# Mutating a minibinder against a peptidase A2 domain

Our target is a peptidase A2 domain-containing protein from Paenibacillaceae.

Target sequence: MRIDVRYGLPFTEVIICYRGEELHLNNFLLDTGLAGTIFNADVVDDIGVKIEPGYFLNKIRGVGGVEVVYSKQFDFVSTGEASLEGFEVEIGEIDYGMEIDGILGFDFIQSAGLVIDSKELLVATK

Starting minibinder: HVERQRFRVRLRPRPDGLWVLILDPDPAFPNWTDQDAAEVALAVIRQIVRNAREKGLRIVEVEVDGQAILRILIDEDGYEVEQLPLN

Folding the sequences together gives this model.
Amino acid sequence: MRIDVRYGLPFTEVIICYRGEELHLNNFLLDTGLAGTIFNADVVDDIGVKIEPGYFLNKIRGVGGVEVVYSKQFDFVSTGEASLEGFEVEIGEIDYGMEIDGILGFDFIQSAGLVIDSKELLVATK
Amino acid sequence: HVERQRFRVRLRPRPDGLWVLILDPDPAFPNWTDQDAAEVALAVIRQIVRNAREKGLRIVEVEVDGQAILRILIDEDGYEVEQLPLN
């Protein structure tokens, strides 16, 4: 899978699936410095991902443009040949001052065995 | 280290047709503040407004530990927030 560099940052294509509904997304930031993967609430709303009664919400006090998140399990999350089934992701408003559909964090990168080649601008599995 | 505060979200209808958004603080995270609860409530409300398909104005009252702290007026394209007096 190719990396598209925008604003000096690595972006990749991701396919997500929730209750059988797929979204093909082009604005996913790769971030090895983020512990958990986060999807943009505005984006995933299109496939019915919403806060429901009884959900826990977490207020996170820290760095970054994400402050309130809830969790959802997706049928799968994939980039290129890498795919994780039944993957739990945090959902929140992302305010980085740029168009971001989501952020693939270290949890995904590690679990999917991603190798990021920053020189060749490629993501592979190994 | 990132601090984390946790709230369970519930909705309760009122007899007058309004809705109450209830935030139940998780006892395992006891150091929440009124500001934390307000920010969580607003994030929930922004999600509801974004997803609303109903016509007309809606009013939601936000309650934490049995006390109403906010009233939010919702229409199809946005919302307005009224802070309620504490007590």

Every structure and binding effect here, however plausible, is computed rather than measured.

## R6Y/F7I/R8F/D36Q

We begin with R6Y/F7I/R8F/D36Q, which is predicted to be strongly affinity-reducing. On the binder's first strand, Arg6 and Arg8 rest against target Phe56, while Phe7 pairs its backbone with target Leu57. From the binder's helix, Asp36 forms a salt bridge with target Arg61. The mutant cannot be placed reliably, so we cannot tell which change matters. The starting sequence remains our working design.

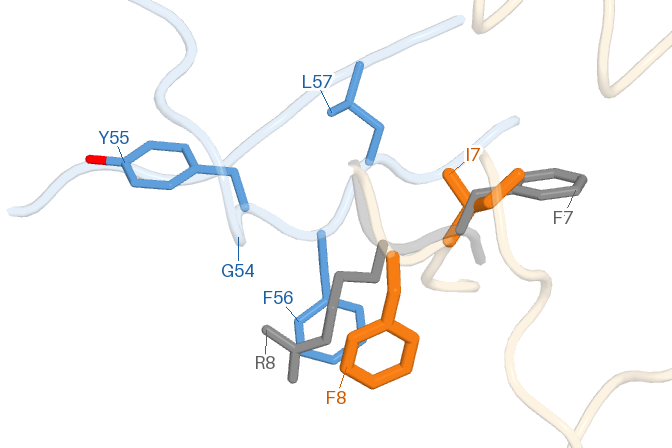
R8F and F7I, overlaid on the earlier pose near target Gly54 through Leu57, with old side chains gray, new ones orange and target residues blue. Here and below, any dashes link polar atoms that lie close in one sampled model; a bond that most other predictions lack is treated as absent in the text.

## F7I/A43L/R46S/N51R

The F7I/A43L/R46S/N51R mutant looks, in prediction, like a far worse binder than the working design. No convincing complex emerges. Serine cannot reproduce the salt bridge from binder Arg46 to target Glu93, and leucine adds bulk where binder Ala43 meets target Val68, but neither change is isolated.

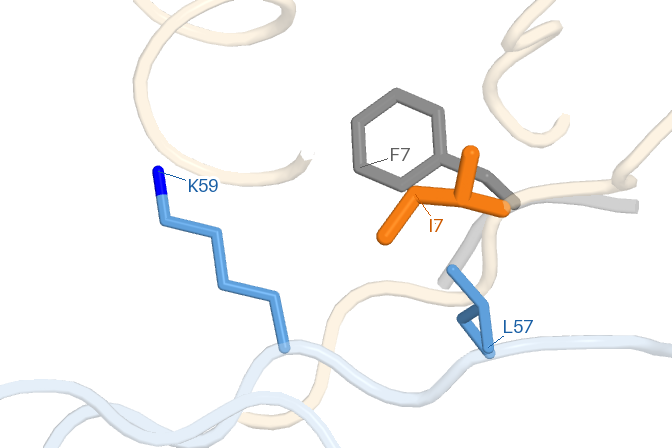
F7I beside target Leu57 and Lys59.

## V2Q/F7M

If we introduce V2Q/F7M, the target is expected to find a much looser partner. Binder Val2 originally leans on target Ile60, and the mutant's placement is uncertain. Every mutant so far replaces binder Phe7, whose contact is through the backbone, so perhaps its ring supports the strand's shape.

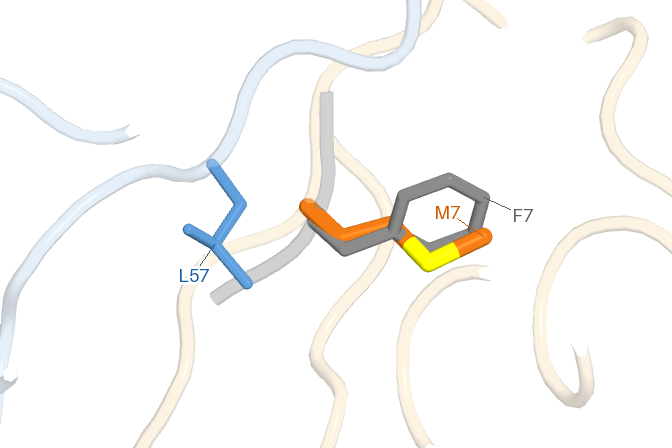
F7M next to target Leu57.

## V9I/V44W

V9I/V44W makes predicted binding much stronger. Binder Val44 touches target Ile51 and Leu57; tryptophan instead spans target Ala41, Leu57, Val68, Tyr70, Ile91 and Gly92, and hydrogen-bonds to the Val68 backbone. Binder Ile9 keeps the backbone bonds to target Gly54 and Tyr55 and now reaches Ile51. Together, the larger side chains probably fill hydrophobic space that the valines leave open. We carry both forward.

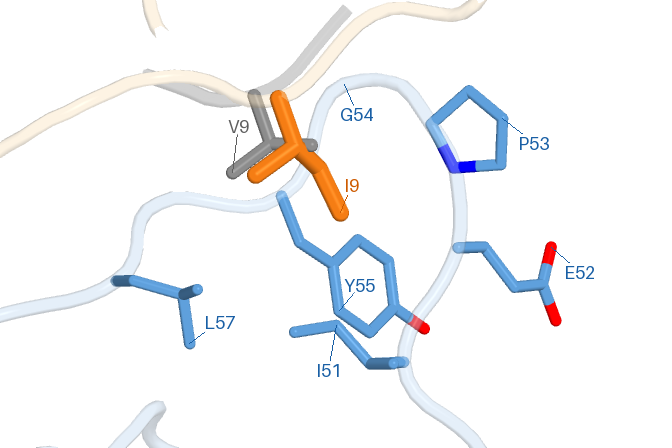
V9I among target Ile51, Glu52, Pro53, Gly54, Tyr55 and Leu57.

## Q5L/L18R

The computed affinity of Q5L/L18R comes out about even with the working design. Binder position 5 bonds to target Lys59 through the backbone, which leucine does too, and position 18 makes no lasting contact either way. A hydrogen bond from binder Arg6 to target Asn58 disappears at little apparent cost. We keep neither mutation.

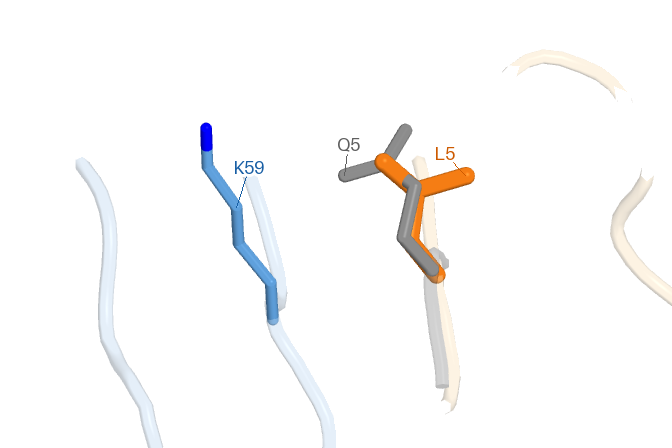
Q5L alongside target Lys59.

## H1M/W32Y/Q47H/I74N

Carrying H1M/W32Y/Q47H/I74N, the binder is predicted to attach far more firmly. Its position 47 trades a hydrogen bond to target Asp42 for packing against Ala41. Meanwhile, target Ile51 gains contact with binder Trp44 and Ile48, and its backbone hydrogen-bonds to binder Asn51. This suggests a better-seated helix. The other mutated positions touch the target little or not at all, though they could act indirectly. All four mutations join the working design.

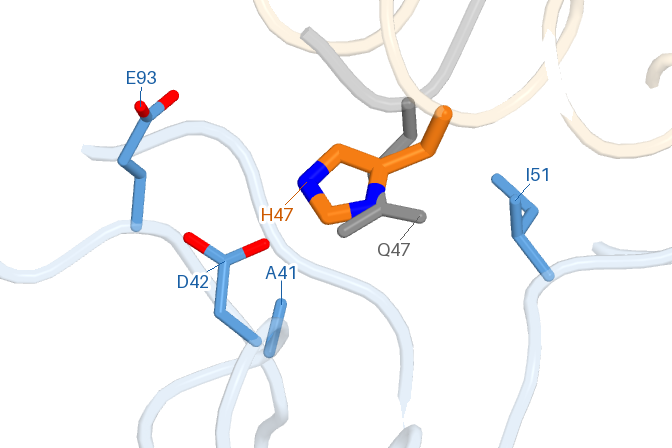
Q47H with target Ala41, Asp42, Ile51 and Glu93.

## R6W/W44A/R46N/I48S

For R6W/W44A/R46N/I48S, the predicted classification is strongly affinity-reducing. We have no dependable structure, but consider what goes: the broad packing of binder Trp44, the hydrophobic side chain that binder Ile48 offers target Ile51, and the charge linking binder Arg46 to target Asp42 and Glu93.

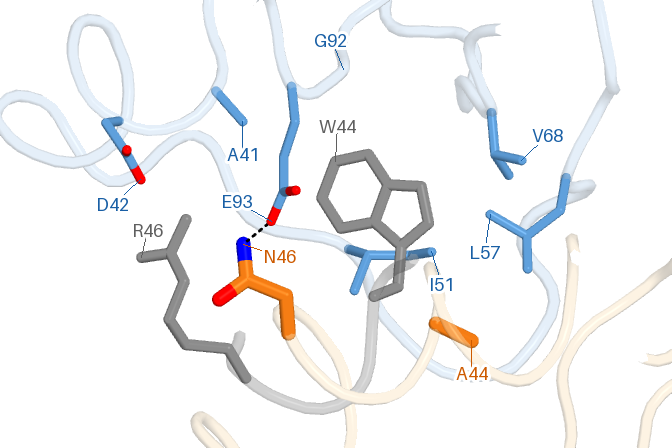
W44A and R46N amid target residues including Asp42, Ile51, Leu57, Val68 and Glu93.

## R6V/F7L

As modelled, R6V/F7L looks like a much poorer binder. Binder Val6 still meets target Phe56 but no longer Asn58, and binder Arg4 leaves target Ile60. Binder Leu7 preserves the backbone pairing. These modest shifts hardly explain so large a drop.

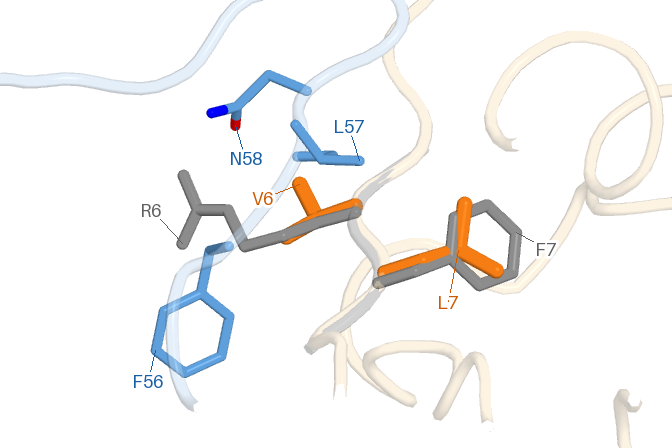
R6V and F7L opposite target Phe56, Leu57 and Asn58.

## V2I/R8Y/D26E/R46L

Build in V2I/R8Y/D26E/R46L, and we expect a far looser partner for the target. Binder Tyr8 still covers target Gly54 and Phe56, but loses arginine's hydrogen bond to the Gly54 backbone. Binder Leu46 gives up the salt bridges to target Asp42 and Glu93, while positions 2 and 26 stay peripheral. The polar losses plausibly outweigh a new bridge from binder Arg4 to target Glu90.

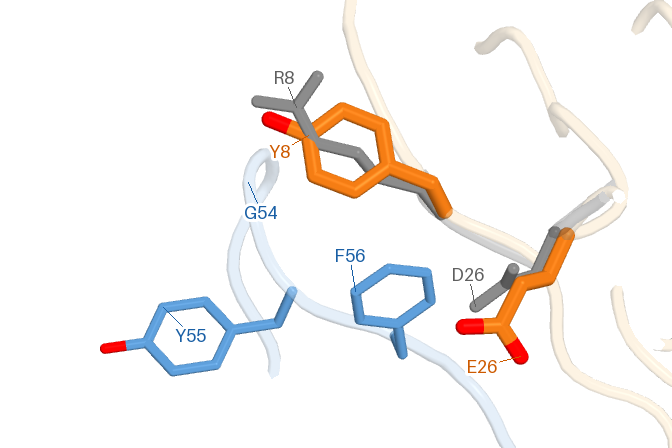
R8Y and D26E near target Gly54, Tyr55 and Phe56.

## W44I/N51T

W44I/N51T makes computed binding much weaker. Of everything tryptophan reaches, binder Ile44 retains only target Leu57. Binder Thr51 lies against target Lys50, without asparagine's bond to the backbone of target Ile51. Being hydrophobic is probably not enough at position 44, although both mutations may contribute.

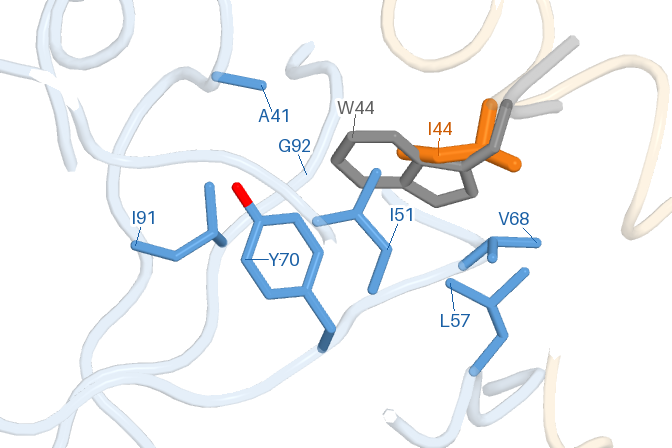
W44I facing target Ala41, Ile51, Leu57, Val68, Tyr70, Ile91 and Gly92.

## E3Y/A43P/R46N/H47S

Set against the working design, E3Y/A43P/R46N/H47S comes out behind in predicted affinity. Binder Tyr3 exchanges backbone pairing with target Arg61 for contacts with Asn58, Ile60 and Glu90. In the binder's helix, Asn46 forfeits the salt bridges and Ser47 loses target Ala41. Binder Pro43 still touches target Val68, but proline may strain the helix.

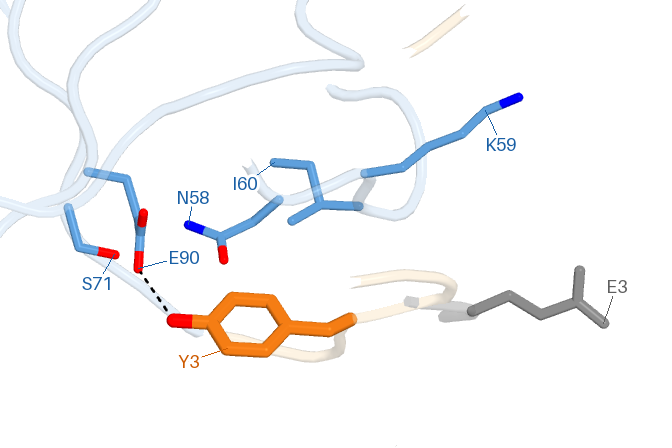
E3Y, with the old binder overlaid on the new pose, near target Asn58, Ile60 and Glu90.

## R6F/I9R

With R6F/I9R, the binder is expected to hold on far less firmly. Its Ile9 normally nestles among target Ile51, Glu52, Pro53 and Leu57. Burying a charge in that mostly nonpolar spot is probably costly, but the bound arrangement is unresolved, and binder Arg6 changes too.

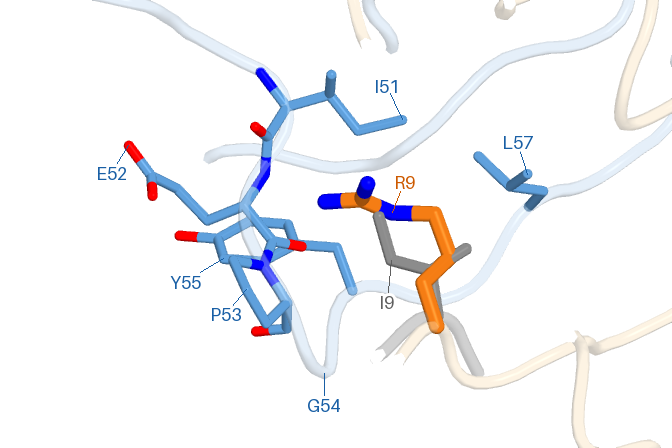
I9R beside target Ile51 through Tyr55 and Leu57.

## R6L/R8Q/I9T/H47Q

The prediction classes R6L/R8Q/I9T/H47Q as sharply affinity-reducing. This mutant removes both arginines beside target Phe56, puts a smaller, polar residue at binder position 9, and gives up the histidine against target Ala41. Without a trustworthy complex, all remain possible causes.

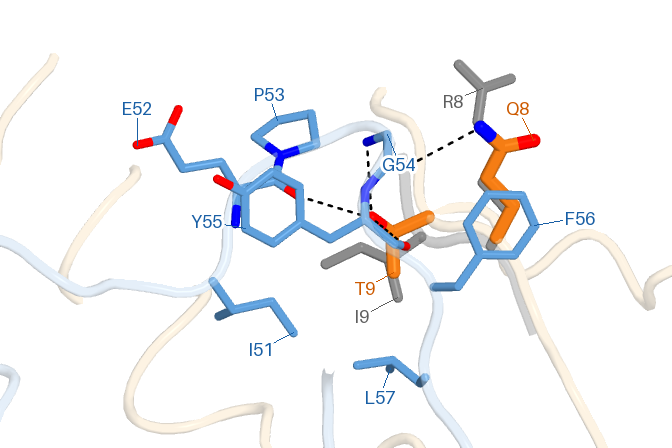
I9T and R8Q along target Ile51 through Leu57.

## R6Q/R10E

R6Q/R10E looks far worse than the working design in modelled binding. Yet binder Gln6 keeps contact with target Phe56 and Asn58, even hydrogen-bonding to the latter, and binder Arg10 has only a glancing contact with target Pro53 to lose. The contacts don't explain this. One possibility is that a more negative binder suits this acidic target poorly.

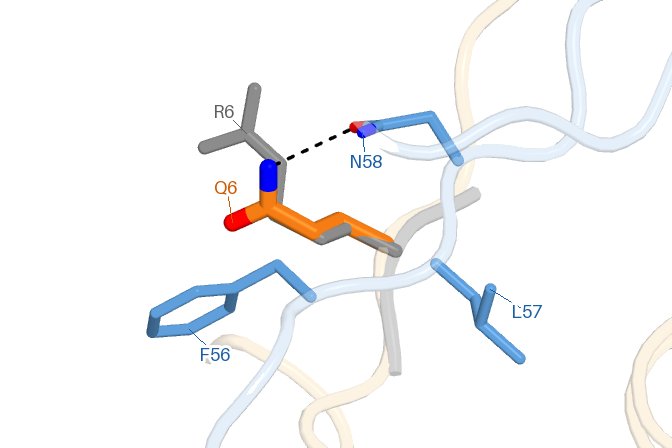
R6Q with target Phe56, Leu57 and Asn58.

## R6N/R8P/A43V/N51S

If we engineer in R6N/R8P/A43V/N51S, the predicted partnership is much looser. No binding mode stands out. Proline lacks a backbone NH and may distort the pairing strand, and the side chains of binder Arg8 and Asn51, which bond to the target's backbone, are both gone.

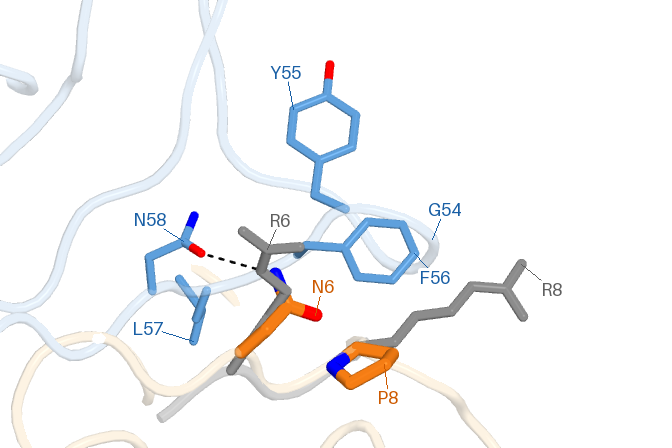
R6N and R8P across from target Gly54 through Asn58.

## R8T/D26E

R8T/D26E greatly weakens predicted binding. Binder Thr8 stays against target Gly54 and Phe56 but loses the hydrogen bond to the Gly54 backbone, just as tyrosine does. That points toward Arg8, with a caution: both mutants also carry D26E, although that position only grazes target Phe56.

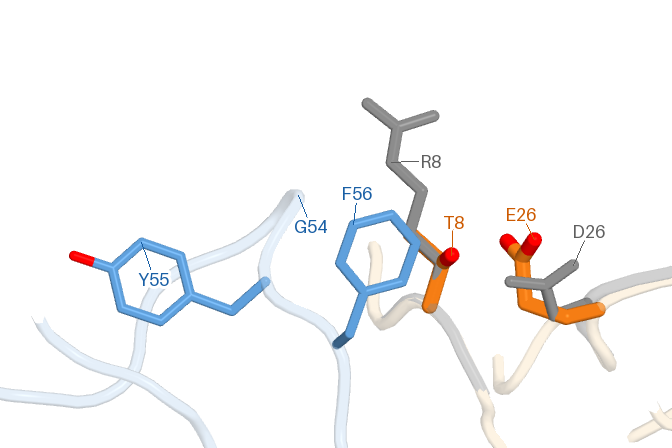
R8T and D26E beside target Gly54, Tyr55 and Phe56.

## R4F/Q5A/E39H/A43F

The computed affinity of R4F/Q5A/E39H/A43F falls behind that of the working design. Binder Phe4 spreads over target Lys59, Ile60 and Arg61, binder Ala5 keeps its backbone bond, and binder Phe43 reaches target Glu93. However, binder His39 replaces a salt bridge to target Lys59 with a hydrogen bond and packing, and hydrogen bonds to target Asn58 and Arg61 vanish. The added packing apparently fails to compensate.

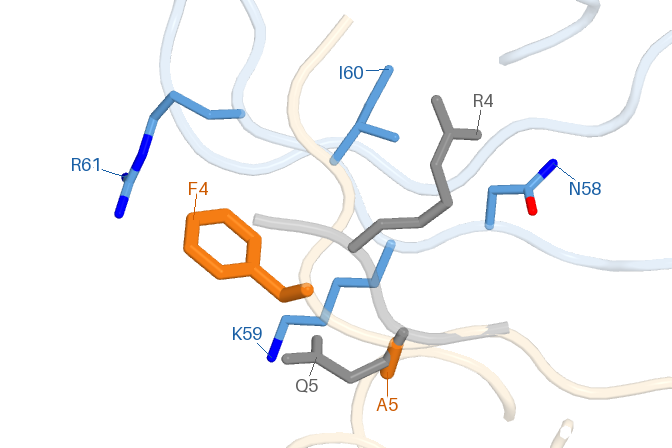
R4F and Q5A along target Asn58 through Arg61.

## What this target wants

Our best design carries H1M/V9I/W32Y/V44W/Q47H/I74N, with a confidently modelled interface and far better predicted binding than the start.

Final sequence: MVERQRFRIRLRPRPDGLWVLILDPDPAFPNYTDQDAAEVALAWIRHIVRNAREKGLRIVEVEVDGQAILRILNDEDGYEVEQLPLN

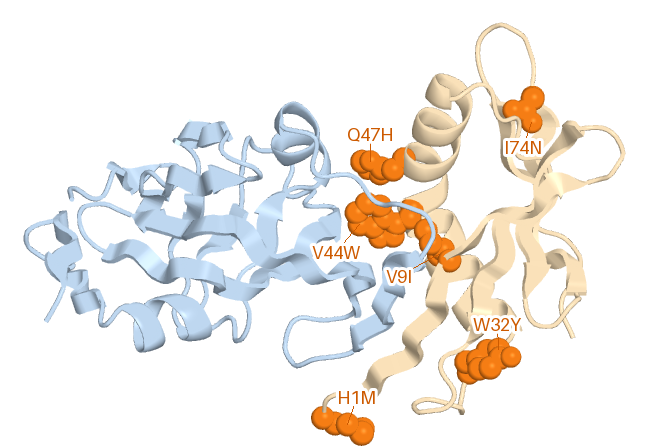
The final complex, with the target pale blue, the binder pale orange and side chains that differ from the start as orange spheres.

The predictions favor a binder strand that pairs with the target's edge from Gly54 to Arg61, and a helix that fills the neighboring hydrophobic surface. For packing, they favor tryptophan at binder position 44 together with isoleucine at 9, supported by His47 and Ile48. Around these, the best design matches charges: binder Arg46 meets target Asp42 and Glu93, and binder Asp36 and Glu39 meet target Lys59.

They also favor keeping binder Arg6, Phe7 and Arg8, since every mutant replacing any of them fares far worse, though none changes alone. They argue against shrinking position 44, making position 9 polar, putting proline in the strand or helix, and trading salt bridges for extra packing at the rim.